Our target was the PTS system cellobiose-specific IIB component from Bacillota.

Its sequence: MVRIIVCCSQGMSSSALMQKMRSYITNAGVDAEVKAATTSQIMSAEMDFDIVMLGPQIRFEKKKLQAAFPDKVIEVIPMQSYGRLDGEGVVKFGLRLLEEKKG

The starting minibinder: SFEEDIAIARQIIAEASNIRDAINRLEEAYNIAKDAIEELYDMIDSGKLSREDERDAREVIREFKALGDVLEEFIFQLLAIEDAQ

Modelled complex:
């Protein structure tokens, strides 16, 4: 099971995107789960994850998270996907990144 | 960029079933941009961001504002077309 963390500051934008991501996962039978977390929770908690997908509004957090988790995938959700609430596109992007890391 | 923002709006329209659906989807995207800007201002106003992070946050605000302006223009144009039908 792929464990995806969606990390946005706070607010309704991440909720709506996550709902669309979860709908795609369920409908397509993808072996993945999506959870929300703040950067503080990721940094301080022992969370089990394969990838963190950052909202573009907090793209400045990528360097800090990547330094803390050099072996994990940390990536910013493209503005194009975020603005359209393209849950399928975000999940596919994350899965592609994980696949590329294995190769 | 302005060209990328136009492409976002056009993709939204291309995915829509009809003009009313296109308007609704564009309004949703506009509200996402507006909410992101509000969140960024809240973070800046908290005083917790470094000077470098505040500078980046303000750049993202400009990017969301530019996208919102483009989306709003498409919304107005589609509303005019719908009204003319």
């Amino acid at each position: 099971m792929v464990r995806i963390i969606v990390c946005c500051s706070q607010g309704m934008s991440s909720s709506a995107l996550m709902q669309k991501m979860r709908s795609y996962i369920t409908n397509a039978g993808v072996d993945a789960e999506v959870k929300a977390a703040t950067t503080s929770q990721i940094m301080s908690a022992e969370m089990d994850f394969d990838i963190v997908m950052l909202g573009p509004q907090i793209r400045f957090e990528k360097k800090k998270l990547q330094a803390a988790f050099p072996d994990k995938v940390i990536e910013v959700i493209p503005m194009q996907s975020y603005g359209r609430l393209d849950g399928e596109g975000v999940v596919k992007f994350g899965l592609r990144l994980l696949e590329e890391k294995k190769g | 960029s302005f060209e990328e923002d136009i492409a976002i709006a056009r993709q939204i329209i291309a995915e829509a079933s009809n003009i009313r659906d296109a308007i609704n989807r564009l309004e949703e995207a506009y509200n996402i941009a507006k909410d992101a800007i509000e969140e960024l201002y809240d973070m800046i106003d908290s005083g917790k961001l470094s000077r470098e992070d505040e500078r980046d946050a303000r750049e993202v605000i400009r990017e969301f504002k530019a996208l919102g302006d483009v989306l709003e223009e498409f919304i107005f144009q589609l509303l005019a077309i719908e009204d003319a039908q």

Every structure and binding outcome here was predicted by computation, not measured.

The first design carried F64V, and with that mutation the binder was predicted to hold the target far more loosely. Phe64, on the binder's third helix, had nestled against the target's Pro56, Gln57, Met79 and Tyr82. With valine, no reliable bound arrangement emerged, probably because a short side chain could not span that largely nonpolar patch. The starting design remained the incumbent, our best so far.

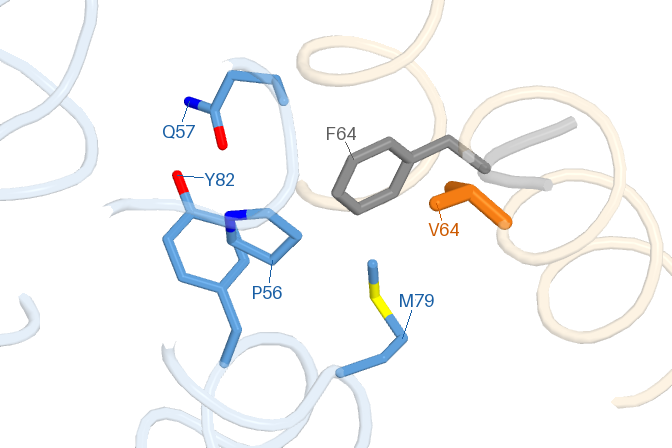
F64V beside target Pro56, Gln57, Met79 and Tyr82, with the old side chain gray, the new one orange and target residues blue. Only one of the repeated predictions is pictured each time, with dashes for its possible hydrogen bonds; only those that persist from model to model count as bonds in the text.

Bearing E15Y+M43H+D53M, the binder was expected to bind less strongly than the incumbent. Its Glu15 had formed a salt bridge with target Arg84, while its Met43 and Asp53 had touched target Ile58 and Phe60, respectively. The variant could not be placed with confidence. Losing the charge pair may have hurt, but we could not separate the three mutations.

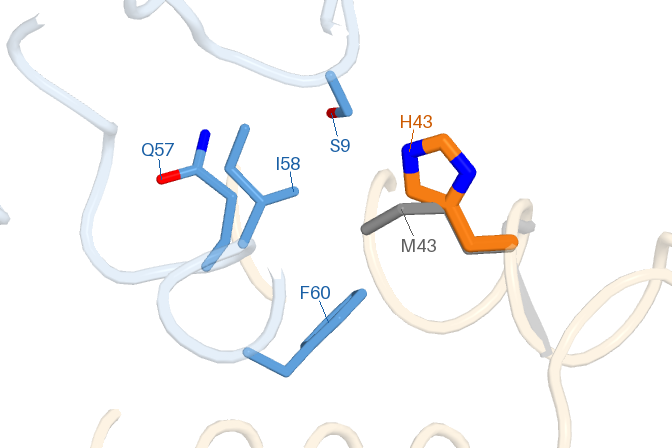
M43H, laid onto the earlier pose, with target Ser9, Gln57, Ile58 and Phe60.

Relative to the incumbent, D56E made the modelled interaction stronger. On the binder's third helix, Asp56 had paired with target Arg59 and rested against target Phe60. Glutamate, one methylene longer, kept the Phe60 contact but lost the salt bridge, so the contacts did not explain the gain. This design became the incumbent.

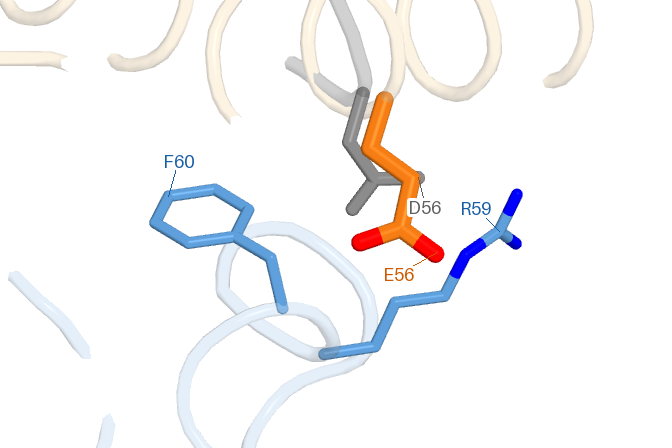
D56E with target Arg59 and Phe60.

When the binder underwent Q11E, its complex was predicted to form about as readily. Glutamine and glutamate both lay against target Arg84 from the binder's first helix. You might expect an acid to pair with that arginine, but no new salt bridge appeared, and the incumbent stayed.

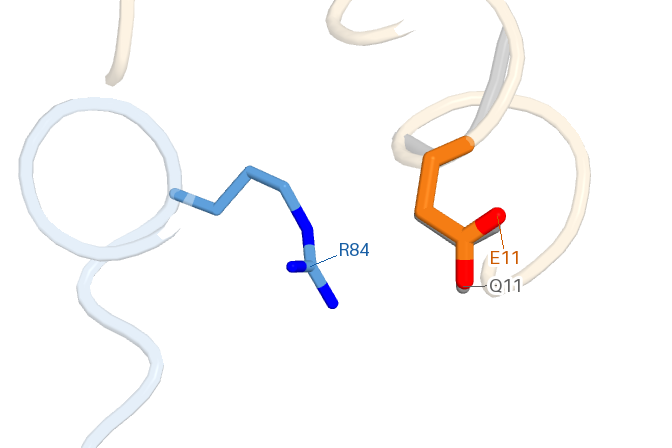
Q11E with target Arg84.

Introduced together, A29T+E39K+E56D impaired computed binding. On the binder's second helix, Thr29 gained a hydrogen bond to the backbone of target Gly83, which alanine had only grazed. But binder Glu39 had hydrogen-bonded to target Ser9 and Gln57, and lysine merely brushed Ser9. The third mutation undid the earlier gain at binder position 56 while still touching target Phe60. Either that reversal or the lost hydrogen bonds could have outweighed the new contact.

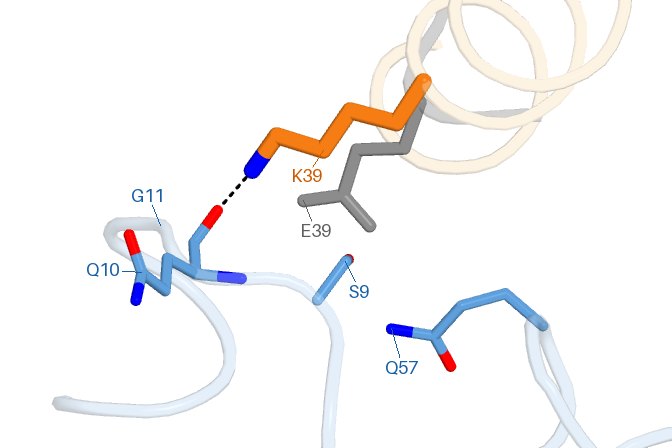
E39K with target Ser9, Gln10, Gly11 and Gln57.

For predicted binding, A36H+E59Q+V60H was severely detrimental. Binder Ala36 had just reached target Gln57, while on the binder's third helix Glu59 had skimmed target Arg59 and Val60 had leaned on it. No dependable complex emerged afterward. Two bulky histidines may have crowded the interface, though neither was tested alone.

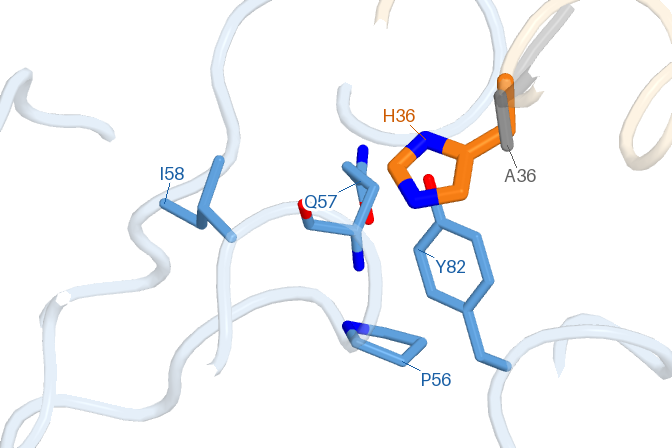
A36H, laid onto the earlier pose, with target Pro56, Gln57, Ile58 and Tyr82.

With Q11E+N24D+I32A in place, the binder was predicted to bind far more tightly. Its residue 11 still lay against target Arg84, and its residue 24 had no consistent partner before or after. On its second helix, Ile32 had pressed against target Ser13, Tyr82, Gly83 and Leu85, whereas alanine only grazed Ser13 and Leu85.

Now look along that helix. Binder Glu28 gained a salt bridge with target Lys20, binder Asp35 met target Ser13, and binder Glu39 hydrogen-bonded to the backbone of target Met12. Perhaps the smaller side chain let the helix settle closer, although no design isolated I32A. All three mutations passed into the new incumbent.

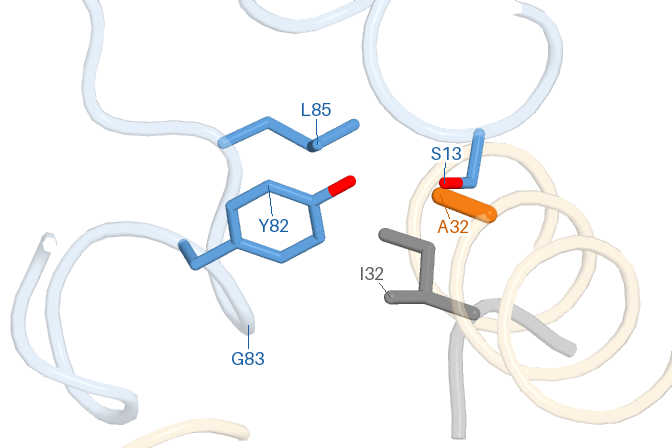
I32A with target Ser13, Tyr82, Gly83 and Leu85.

Carrying E11D, the binder had essentially unchanged computed affinity. The shorter acid still rested against target Arg84, suggesting that reach mattered little at this spot. The incumbent kept Glu11.

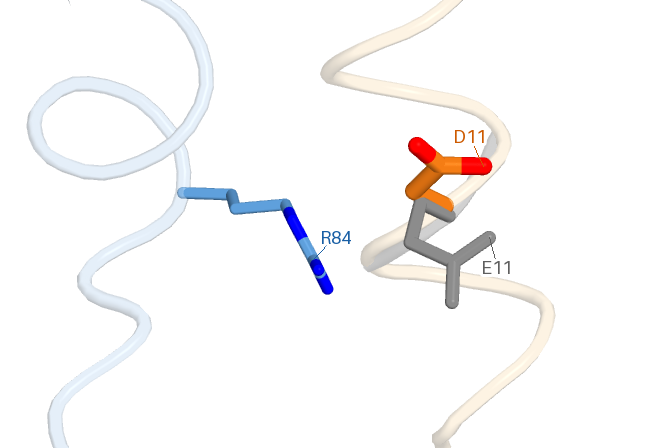
E11D with target Arg84.

Compared with the incumbent, F64S made the predicted interaction far weaker. Small, polar serine kept none of the ring's contacts with target Pro56, Gln57, Met79 and Tyr82. The disturbance spread: binder Glu39 lost its hydrogen bond to target Gln57, and binder Val60 and Leu67 came away from target Arg59 and Gly83. New contacts with target Ala16 and Phe60 apparently could not compensate.

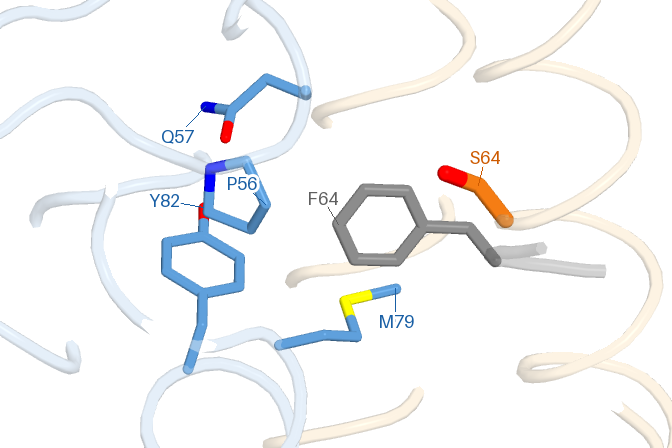
F64S with target Pro56, Gln57, Met79 and Tyr82.

After A36H+L49M+F64Y, the complex was expected to form far less readily. Binder Ala36 had lightly touched target Ser13 and Gln57, Leu49 in a binder loop had lain on target Phe60, and binder Phe64 had occupied its usual patch. The variant found no convincing placement. Histidine's bulk or tyrosine's added hydroxyl might have been hard to accommodate, but the loop mutation could also have contributed.

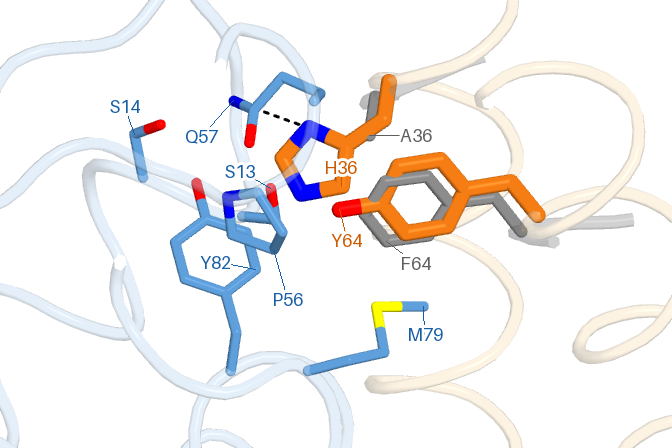
F64Y and A36H with target Ser13, Ser14, Pro56, Gln57, Met79 and Tyr82.

Introduced into the binder's second helix, D42N had no appreciable effect on modelled binding. Neither aspartate nor asparagine made lasting contact with the target, which probably explained why the charge was dispensable. The incumbent stood.

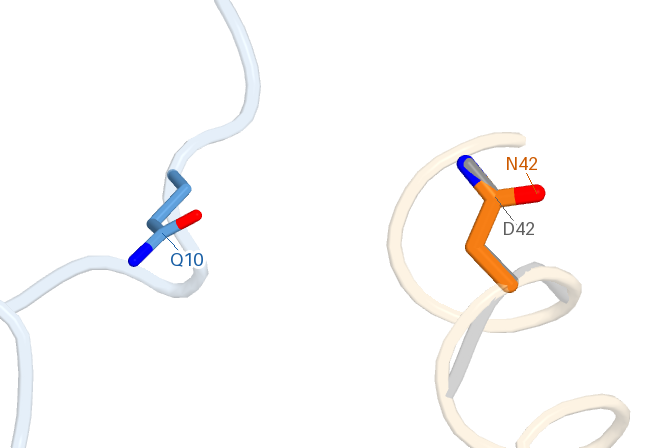
D42N with target Gln10.

For computed binding, L40A was beneficial. Leu40, on the binder's second helix, had pressed on target Gln57, which alanine scarcely reached. Binder Met43 lost target Ile58, but binder Ala32, Ala36 and Glu56 now fitted against target Leu85, Gln57 and Arg59, respectively. Trimming one side chain seemed to let others sit more snugly, and this design became the incumbent.

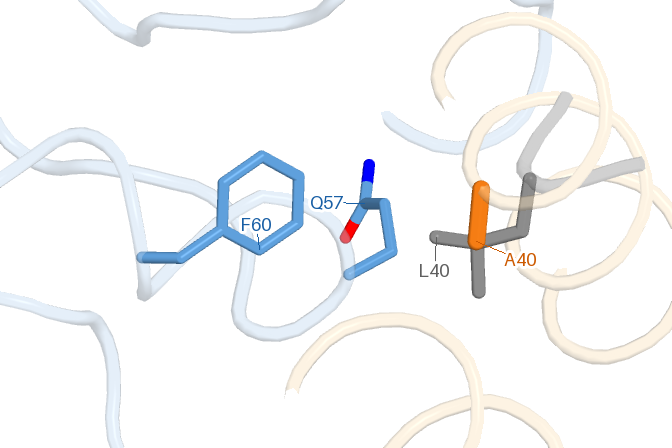
L40A with target Gln57 and Phe60.

Once it carried F64K, the binder was predicted to bind far more loosely. Lysine had no steady partner, whereas phenylalanine had met target Pro56, Gln57, Met79 and Tyr82, and the binder took up a different pose. Burying a charge in that patch was presumably too costly.

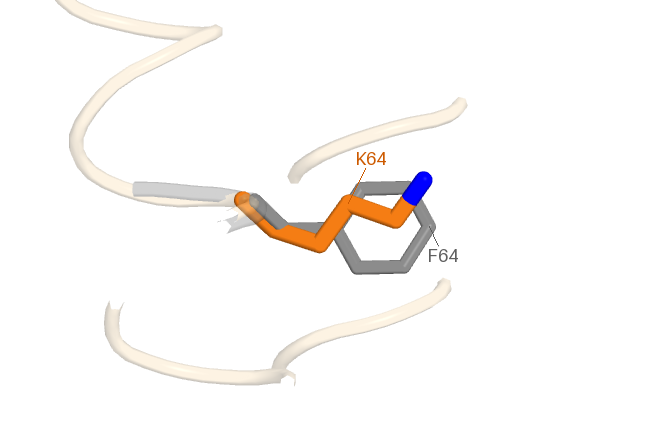
F64K, with the old binder laid onto the new pose and no target residue close enough to draw.

Bearing E4L, the binder was expected to bind with much the same strength. Near the start of its first helix, Glu4 had made a backbone hydrogen bond with target Gln80, and leucine lay against that same residue instead. The exchange looked roughly even and was not carried forward.

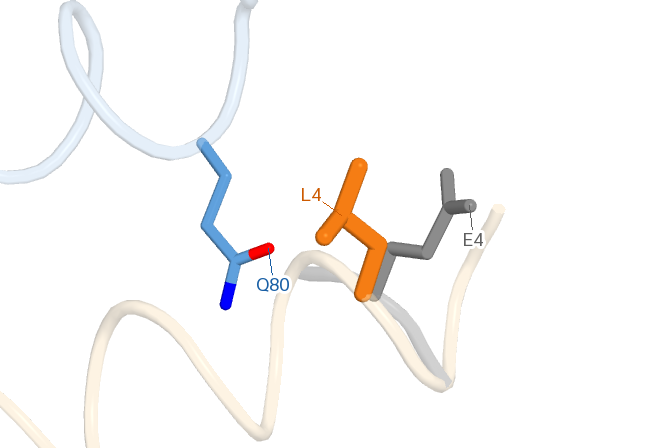
E4L with target Gln80.

Relative to the incumbent, E56D made the modelled interaction neither stronger nor weaker. By now, binder Glu56 touched target Phe60 and formed a salt bridge with target Arg59. Aspartate gave up Phe60 but kept the charge pair. Glutamate stayed, though its earlier advantage apparently depended on the surrounding design.

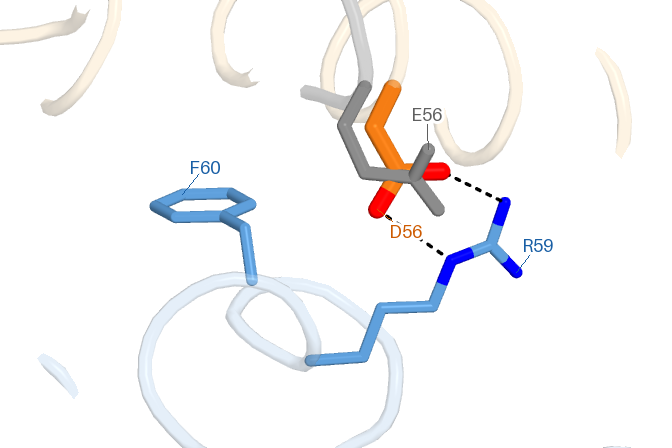
E56D with target Arg59 and Phe60.

When the binder underwent A40N, its complex was predicted to form less readily. Where alanine had only brushed target Gln57, asparagine hydrogen-bonded to its backbone, and binder Met43 regained target Ile58. Yet binder Ala32, Glu56 and Ala57 lost their close fit with target Leu85, Arg59 and Phe60. As with leucine, extra bulk here seemed to cost more elsewhere than it earned locally.

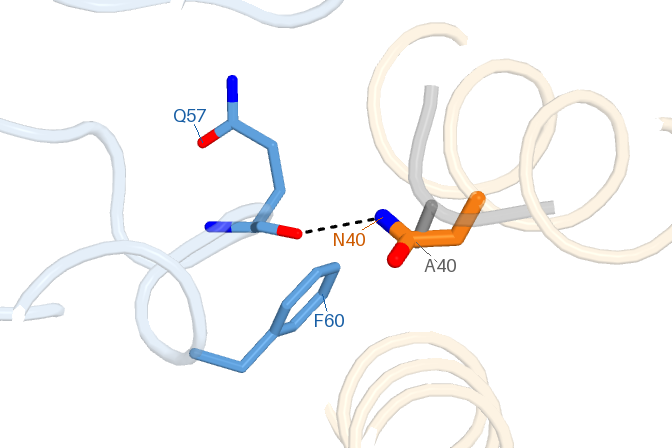
A40N with target Gln57 and Phe60.

Placed in the incumbent, A32M impaired computed binding. Binder Ala32 had rested on target Leu85, and methionine also reached target Ser13, Tyr82 and Gly83, just as isoleucine once had. Touching more of the target did not help, perhaps because a large side chain here kept the helix from seating comfortably.

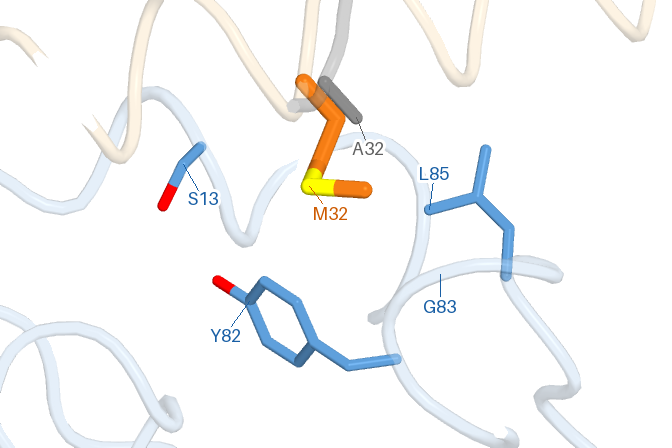
A32M with target Ser13, Tyr82, Gly83 and Leu85.

For predicted binding, E63F was detrimental. On the binder's third helix, Glu63 had formed a salt bridge with target Arg59, while phenylalanine lay against target Met79 and Gln80 instead. Binder Ala32 and Ala36 lost their packing, and binder Arg25 approached the similarly charged target Lys20, although binder Asp53 drew away from target Glu61. The new nonpolar contact apparently did not repay the losses.

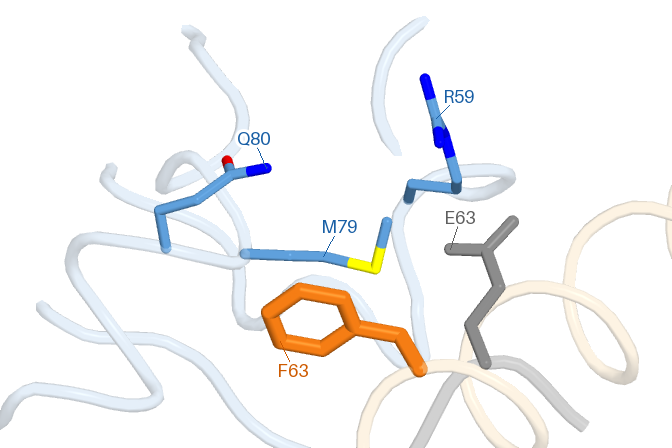
E63F with target Arg59, Met79 and Gln80.

So the best design overall carried Q11E+N24D+I32A+L40A+D56E. It had a confidently modelled interface and was predicted to bind far better than the start.

Its sequence: SFEEDIAIAREIIAEASNIRDAIDRLEEAYNAAKDAIEEAYDMIDSGKLSREDEREAREVIREFKALGDVLEEFIFQLLAIEDAQ

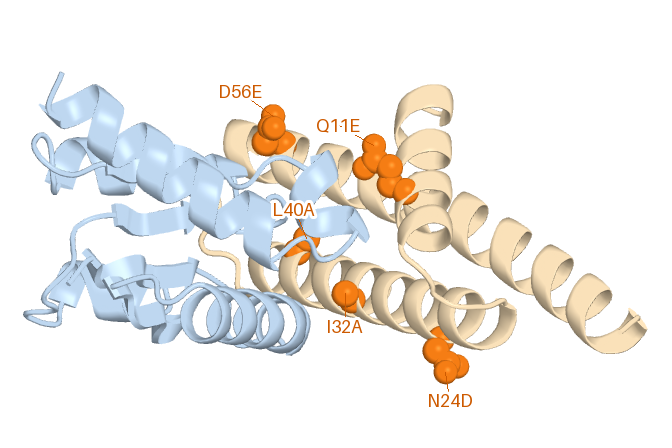
The final complex, with the target pale blue, the binder pale orange and side chains that differ from the start as orange spheres.

What, then, did this target want? Above all, the predictions favored phenylalanine at binder position 64, against target Pro56, Gln57, Met79 and Tyr82. On the binder's second helix they favored alanine at 40 and 32, and possibly at 36, where histidine was tried only alongside other mutations.

Around that core, the favored design offered acids to the target's basic residues: Glu11 and Glu15 to Arg84, Glu28 to Lys20, and Glu56 and Glu63 to Arg59. Aspartate served about as well at 11 or 56. The binder also retained Glu39 for hydrogen bonds to target Ser13 and Gln57, and Met43 and Leu49 against target Phe60, though these were never tested singly.

The predictions argued against a small or charged side chain at binder position 64, against trading the acid at 63 for an aromatic ring, and against bulk at 32 or 40, even when that bulk brought new contacts of its own.